# Design review: a nanobody against an Imm33-like protein from Asaia

Target, an Imm33-like domain-containing protein (possibly a single domain of it): MILDIMQKSICQKYNSDFFPPMENDKVGISKNVREGARPLNGLRIKPEGDTSGWYIWGGMEMLNDDDFFLPLHYSHIPSWEKLIIPYLALAPGWRFLITENYEDVWFDFDTFQSILR

Starting nanobody: QVQLQESGGGLVQAGGSLRLSCAASGTTLRNYAVGWYRQAPGKERELVAGISGRPFKNYADSVKGRFTISRDNAKNTVYLQMNSLKPEDTAVYYCAVMRILVGGGVTPLRYWGQGTQVTVSS

Predicted complex (target, then binder):
Amino acid sequence: MILDIMQKSICQKYNSDFFPPMENDKVGISKNVREGARPLNGLRIKPEGDTSGWYIWGGMEMLNDDDFFLPLHYSHIPSWEKLIIPYLALAPGWRFLITENYEDVWFDFDTFQSILR
Amino acid sequence: QVQLQESGGGLVQAGGSLRLSCAASGTTLRNYAVGWYRQAPGKERELVAGISGRPFKNYADSVKGRFTISRDNAKNTVYLQMNSLKPEDTAVYYCAVMRILVGGGVTPLRYWGQGTQVTVSS
């Protein structure tokens, strides 16, 4: 209920459908998010199987290493980084870039068009 | 074919300024993250400044307050204004654009320029 309120508020603010992950859905998340890297980036693609579709990374770089994104259950995200939680019910196609004092949330038409293919 | 061409490097005395340019062809830079990197001899390449498509700007601690990244979408060019240069800034400077491919997951595609030498004499 409290988590729903925070996530619904962000979805309303940006006019996104409310699309919360399931407790055991996998989030792709880079190690440096737990290490406090900033800014925090999120990109959500179409969920498949047990994935939430979320890819989360810290800093300005997404690396092309096979193990750059680690699978973490959605329910365990607060133990890594709480700042991203209000944004995780944004629908596929949505992205964010945030810090403690900066917020940019947008729908990425290029990402969404790739999802439709 | 995406091509990036850096220019504006050279020899400059400490305390001086240089403006690097990164002109792109084969892609627009408007909506993509672009970074300036540098590599000194015997060191690993490091990101010194980045600009997102939105445009959020971020800087390495070693250059904050001295370097400014900017984008001119009409010229499809990203700039790095480097002020108060120090001998420690001596390096080859590269620009890179990152595109994100979506298909079963996400994959970064990074395209690099050839680099421009910056040498800061004391």
């Amino acid at each position: 209920m409290i988590l729903d309120i925070m996530q619904k508020s962000i979805c309303q603010k940006y006019n996104s459908d409310f699309f919360p992950p399931m407790e055991n859905d996998k989030v792709g998340i880079s190690k440096n998010v737990r290490e406090g890297a900033r800014p925090l980036n999120g990109l959500r693609i179409k969920p498949e199987g047990d994935t939430s579709g979320w890819y989360i990374w810290g800093g300005m770089e997404m690396l092309n290493d096979d193990d750059f994104f680690l699978p973490l259950h959605y329910s365990h995200i607060p133990s890594w980084e709480k700042l991203i939680i209000p944004y995780l019910a944004l629908a596929p196609g949505w992205r964010f870039l945030i810090t403690e004092n900066y917020e940019d949330v947008w729908f990425d038409f290029d990402t969404f068009q790739s999802i439709l293919r | 074919q995406v091509q990036l061409q850096e220019s504006g490097g050279g020899l400059v005395q400490a305390g001086g300024s240089l403006r690097l340019s990164c002109a792109a062809s084969g892609t627009t830079l408007r909506n993509y993250a672009v970074g300036w990197y540098r590599q000194a001899p015997g060191k690993e390449r490091e990101l010194v400044a980045g600009i997102s498509g939105r445009p959020f700007k971020n800087y390495a601690d070693s250059v904050k307050g001295r370097f400014t990244i900017s984008r001119d979408n009409a010229k499809n060019t990203v700039y790095l204004q480097m002020n108060s240069l120090k001998p420690e800034d001596t390096a080859v400077y590269y620009c890179a654009v990152m595109r994100i491919l979506v298909g079963g997951g996400v994959t970064p595609l990074r395209y690099w320029g050839q680099g421009t030498q910056v040498t800061v004499s004391s």

The site on the target combines a hydrophobic strand surface (Leu43, Tyr55, Trp57, Leu97, Tyr102, Trp106) with an acidic helix-and-loop stretch running from Met60 to Phe69. The starting nanobody reaches it through CDR2, CDR3 and framework residues Tyr37 and Leu47. Numbering is sequential along each chain and follows no antibody scheme.

All structures and outcomes here are computed, with a predicted interface score standing in for experiment. Every mutation is in the nanobody, and each design is compared with its parent, the best design up to that point.

## Met98Lys + Gly105Thr + Pro108Phe

These CDR3 mutations together are superior by the score. Lys98 keeps the methionine's contact with target Met62 and adds a salt bridge to Asp66. Thr105 hydrogen-bonds to target Tyr55, which glycine only grazed. Position 108 moves from the target's Met62, Leu63 and Asn64 to its Trp57, Asp67 and Phe69, putting a ring among aromatics. Each change is chemically plausible, but their contributions cannot be separated. All three are carried into the new parent.

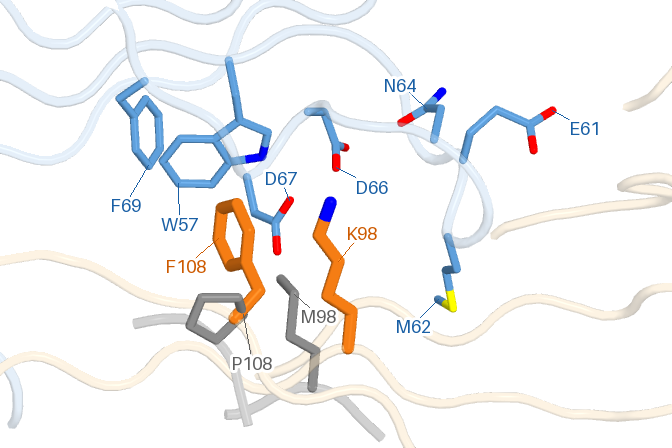
Pro108Phe and Met98Lys near target Trp57, Met62, Asp66 and Phe69, with old side chains gray, new ones orange and target residues blue. Throughout, dashed lines are the polar contacts of just the one model drawn; some don't hold up in repeat predictions, and the text doesn't count them.

## Gly50Asp

The predicted effect is strongly negative. CDR2 Gly50 sits just off target Met60, while aspartate presses against both Met60 and Met62. The pose shifts, and the nanobody loses its Phe56 contact with target Met60 and its Arg110 salt bridge to target Asp67. There is probably too little room here, and the methionines offer a carboxylate no compensation.

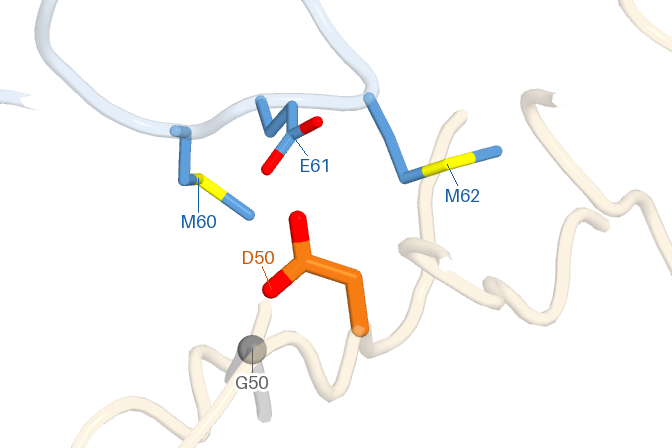
Gly50Asp beside target Met60, Glu61 and Met62.

## Val102Ala + Phe108Ser + Arg110Phe

This design is far inferior by the score, and its placement on the target is unreliable. In the parent's CDR3, Val102 meets target Leu43, Ile45, Thr111 and Ser114, Phe108 lies against Trp57 and Phe69, and Arg110 pairs with Asp66 and Asp67. Removing hydrophobic bulk and a complementary charge together may leave the loop too little to hold.

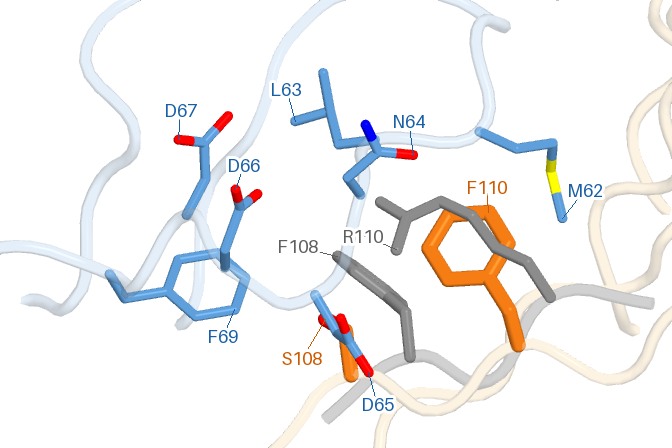
Arg110Phe and Phe108Ser with target Met62, Asp66, Asp67 and Phe69.

## Ser52Thr + Phe56Leu + Ile100Leu

The combination is predicted to weaken binding. In CDR2, Thr52 gains contact with target Met60 and Leu97, but Leu56 covers less than phenylalanine did, keeping Pro39, Leu97 and Tyr102 while losing Met60 and Thr99. In CDR3, Leu100 retains target Trp57 but loses Leu43. Poorer shape matching may outweigh the gain, though no single mutation can be blamed.

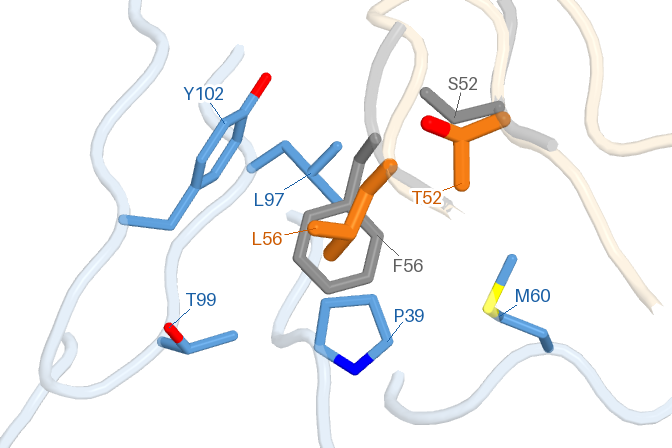
Phe56Leu and Ser52Thr with target Pro39, Met60, Leu97, Thr99 and Tyr102.

## Phe108Leu

Leucine here is inferior by the score. It still reaches target Trp57 and Phe69 but loses Asp67, and nanobody Val102 parts from target Thr111. Hydrophobicity alone seems insufficient: the broad, flat ring probably fits this aromatic patch better.

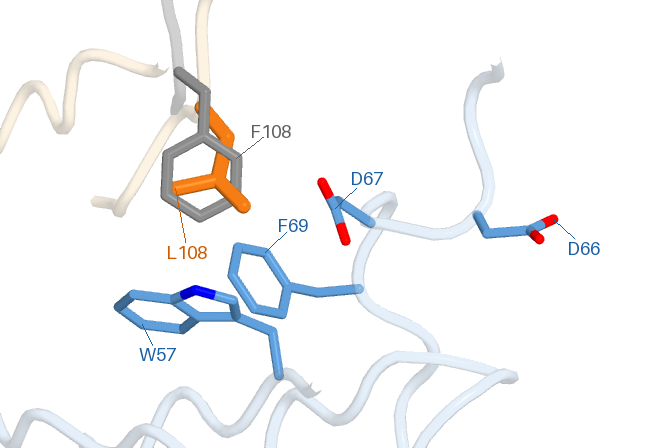
Phe108Leu beside target Trp57, Asp67 and Phe69.

## Val106Trp

This mutation is predicted to weaken binding sharply, and no trustworthy complex emerges. Valine rests against target Tyr55 in the parent. The much larger indole probably cannot fit without displacing CDR3.

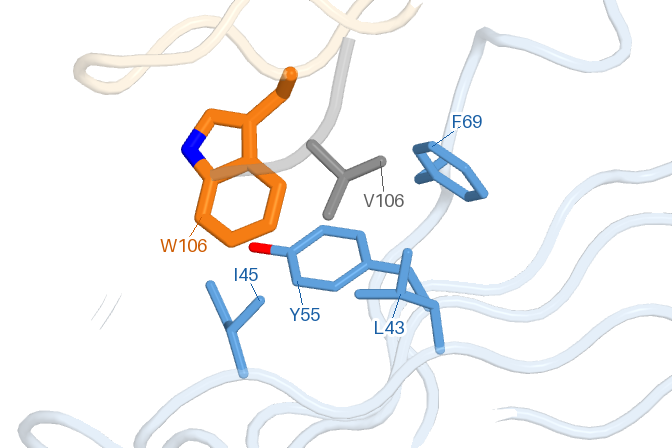
Val106Trp, overlaid on the parent's pose, with target Leu43, Ile45, Tyr55 and Phe69.

## Arg110Lys

The predicted effect is neutral, so the parent stays. Lysine preserves the hydrogen bond to the backbone of target Met62 and the salt bridge to Asp67, giving up the one to Asp66. A long, positive side chain seems sufficient, with or without a guanidinium group.

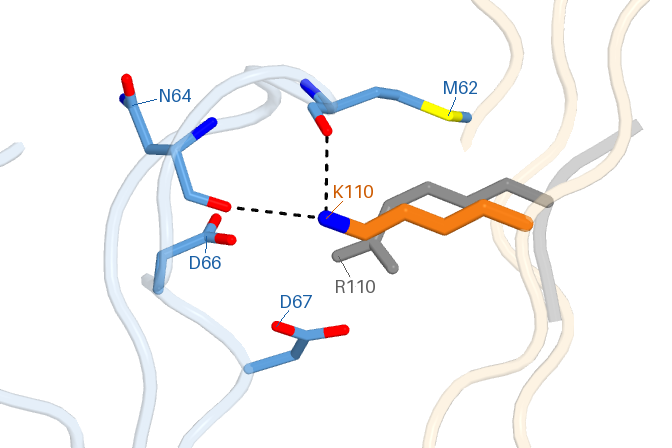
Arg110Lys with target Met62, Asn64, Asp66 and Asp67.

## Val34Ala + Phe56Tyr + Phe108Leu

The score falls steeply, and the binding mode becomes uncertain. CDR1 Val34 has only marginal contact with target Met62, so shrinking it may matter more to the nanobody's own structure. Tyr56 adds a hydroxyl to the ring that sits by target Pro39 and Leu97, and Leu108 is already unfavorable alone. The cause of the larger loss remains unresolved.

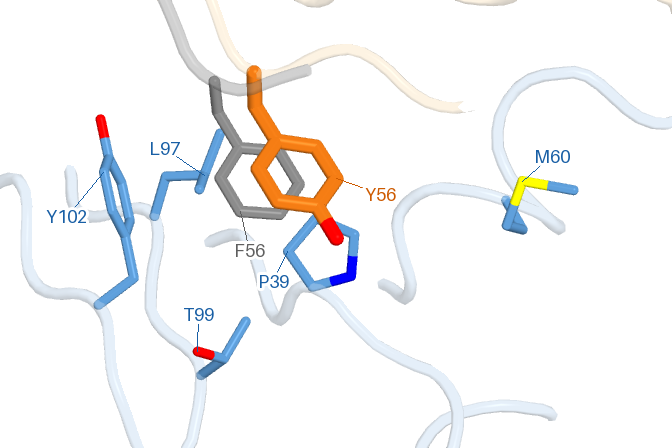
Phe56Tyr with target Pro39, Met60, Leu97, Thr99 and Tyr102.

## Phe56Arg

Arginine has a large negative predicted effect, leaving no dependable pose. Phenylalanine spans target Pro39, Met60, Leu97, Thr99 and Tyr102. A flexible, charged side chain is probably a poor match for that mostly nonpolar surface, even on an acidic target.

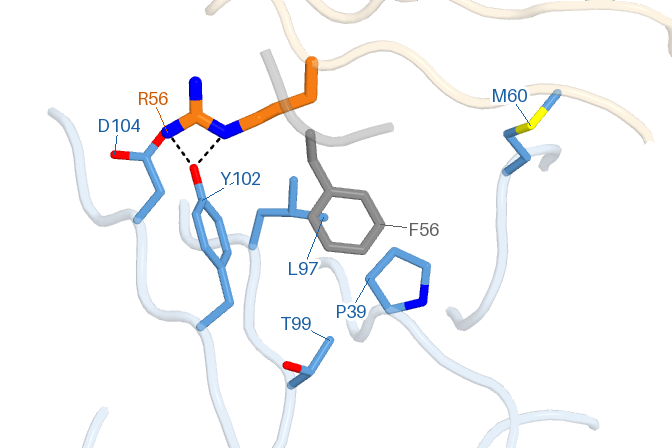
Phe56Arg near target Pro39, Leu97, Tyr102 and Asp104.

## Arg110Asn

This design is inferior by the score. Asparagine still touches target Met62 but loses the hydrogen bond to its backbone and the salt bridges to Asp66 and Asp67. Nanobody Lys98 gains a hydrogen bond to the backbone of target Glu61, which does not make up the difference. Since lysine is tolerated, position 110 appears to need reach, positive charge or both.

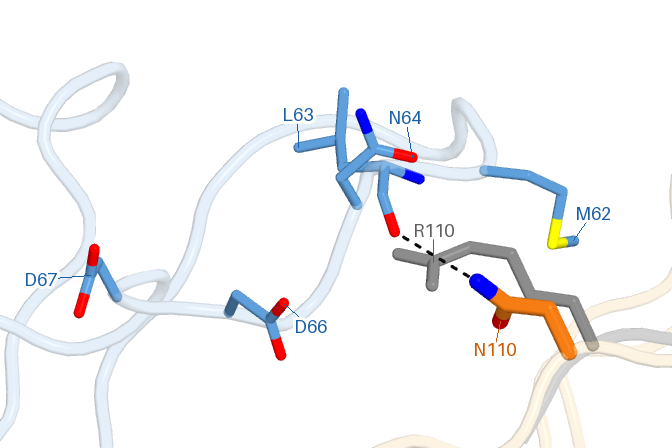
Arg110Asn with target Met62, Asn64, Asp66 and Asp67.

## Lys98Asn

The substitution is predicted to weaken binding. Lysine lies along target Met62 and pairs with Asp66, whereas asparagine only skims Met60, Glu61 and Met62. Framework Tyr37 also loses its hold on target Met62. As at position 110, a short neutral amide seems unable to replace a long cation.

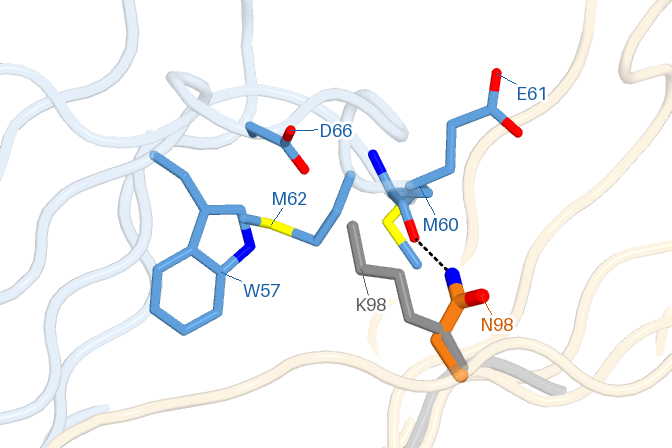
Lys98Asn with target Glu61, Met62 and Asp66.

## Val97Leu + Val106Trp + Arg110Lys

The predicted effect is heavily negative, with no credible docking position. Val97 is only at the fringe of target Met62, and Lys110 is neutral alone. Trp106, replacing the valine against target Tyr55, produces a similar loss by itself and is the likeliest cause.

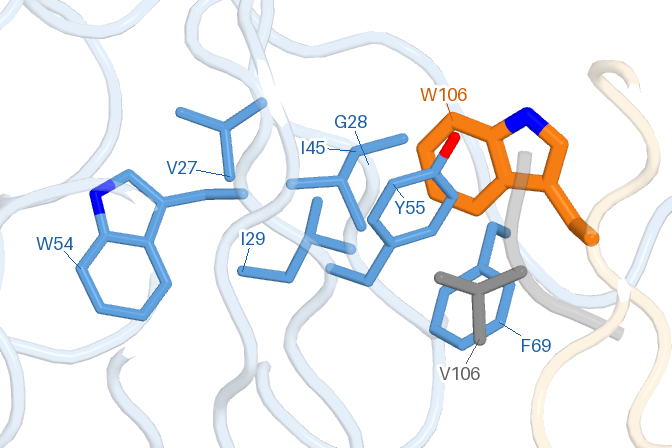
Val106Trp with target residues including Ile45, Tyr55 and Phe69.

## Gly104Thr

Threonine is predicted to strengthen binding and is carried forward. Like glycine, it only brushes target Ile45 and Tyr55, now with Glu48 nearby, so its own contacts do not explain the gain. Elsewhere, CDR1 Arg30 forms a salt bridge and Asn31 a hydrogen bond with target Asp110. Meanwhile Thr105 loses its hydrogen bond to target Tyr55, and Val102 leaves target Ser114. Threonine may restrict CDR3 in a way that helps CDR1 approach.

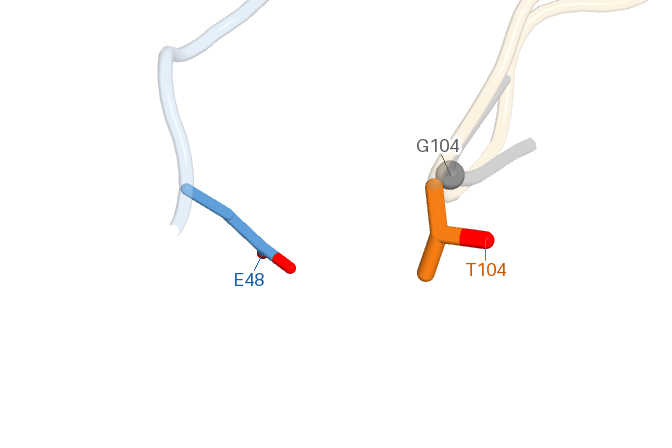
Gly104Thr near target Glu48.

## Pro55Leu

This CDR2 mutation is superior by the score and joins the parent. Both side chains make only glancing contact with target Tyr102. Nanobody Asn31 gains a hydrogen bond to target Asp108, while framework Arg45 loses contact with target Leu63. The benefit seems indirect, perhaps because removing proline lets the loop settle differently.

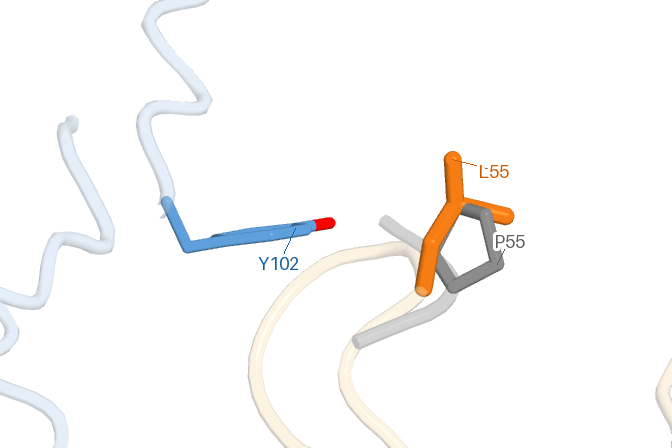
Pro55Leu beside target Tyr102.

## Arg54Leu + Phe56Tyr + Ile100Trp

The design is far inferior by the score, and its pose cannot be trusted. Leu54 cannot form arginine's salt bridge to target Asp104. Trp100 brings much more bulk to where isoleucine fits against target Leu43 and Trp57, and Tyr56 again adds a hydroxyl near target Leu97. Lost charge pairing and crowding are both plausible, but neither is isolated.

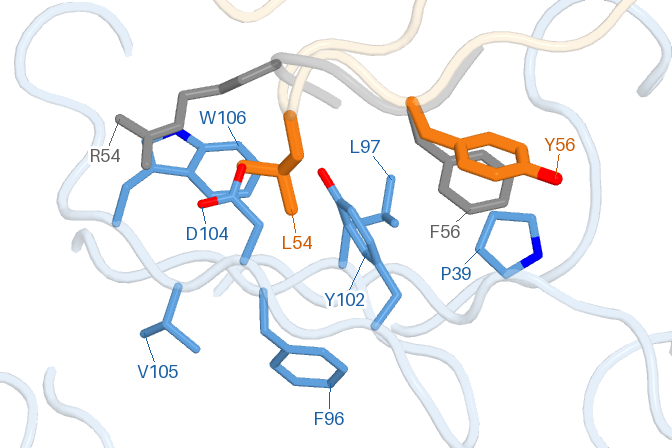
Phe56Tyr and Arg54Leu, overlaid on the parent's pose, with target Leu97, Tyr102, Asp104 and Trp106.

## Leu55Pro + Ile100Phe + Thr105Leu

Together these are predicted to weaken binding substantially. The restored Pro55 contacts target Tyr102 but undoes a favorable mutation. Phe100 keeps target Leu43 and trades Trp57 for Arg95 and Thr111, while Leu105 remains peripheral, near Tyr55. Nanobody Arg30 loses its salt bridge to target Asp110. The ring at 100 may fit poorly, though it shares responsibility with the other changes.

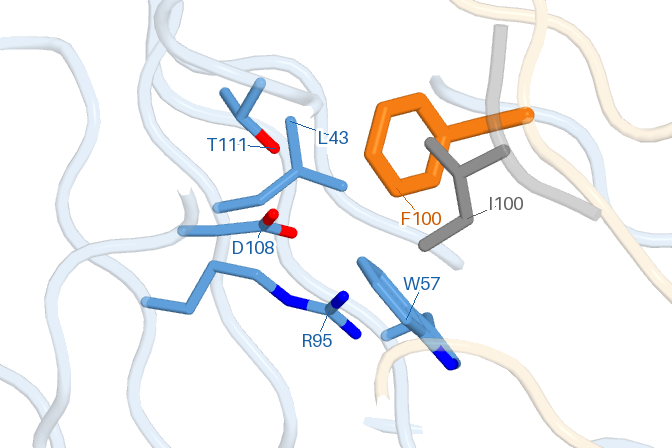
Ile100Phe with target Leu43, Trp57, Arg95 and Thr111.

## Phe56Tyr

The score is essentially unchanged, and phenylalanine is retained. Tyrosine keeps the contacts with target Pro39, Leu97, Thr99 and Tyr102 and also reaches Met60. The hydroxyl is tolerated in this parent, which suggests that the losses in the combinations containing Tyr56 depend on the accompanying mutations.

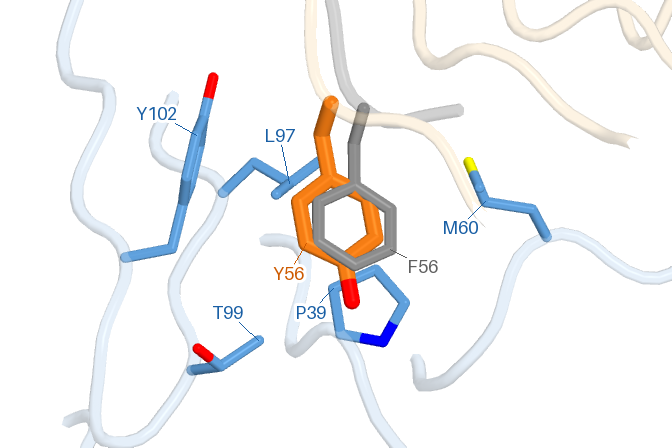
Phe56Tyr against target Pro39, Met60, Leu97, Thr99 and Tyr102.

## The resulting design

The best design carries Pro55Leu + Met98Lys + Gly104Thr + Gly105Thr + Pro108Phe. It is far superior to the start by the score, and its interface is predicted with confidence.

Final nanobody: QVQLQESGGGLVQAGGSLRLSCAASGTTLRNYAVGWYRQAPGKERELVAGISGRLFKNYADSVKGRFTISRDNAKNTVYLQMNSLKPEDTAVYYCAVKRILVGTTVTFLRYWGQGTQVTVSS

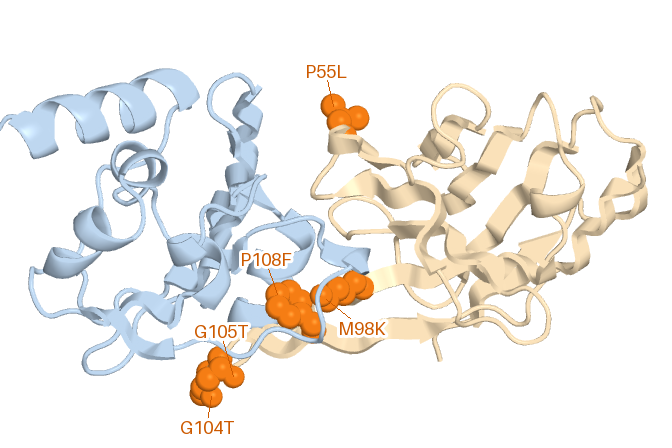
The whole final complex, with the target pale blue, the nanobody pale orange and side chains that differ from the start as orange spheres.

## What this target wants from a binder

The predictions favor aromatic rings at two nanobody positions: phenylalanine or tyrosine at 56, against target Pro39, Leu97 and Tyr102, and phenylalanine at 108, against target Trp57 and Phe69. Compact branched side chains at 100, 102 and 106 cover the target's Leu43, Ile45, Tyr55 and Trp57, although only 106 is varied alone.

Facing the target's acidic stretch, the predictions favor lysine at 98 and arginine or lysine at 110. These form salt bridges in earlier models but hydrogen-bond to the target backbone at Glu61, Met62 and Asn64 in the final one, so length may matter as much as charge. The final model also pairs nanobody Arg54 with target Asp104, and CDR1 Thr28, Arg30 and Asn31 with target Asp110. Leu55 and Thr104 are favored despite little direct contact, possibly through loop shape.

The predictions argue against aspartate at 50, arginine at 56, tryptophan at 106, leucine at 108 and asparagine at 98 or 110. Larger aromatics at 100 and the loss of Arg54 also deserve caution, though that evidence comes only from combined mutations.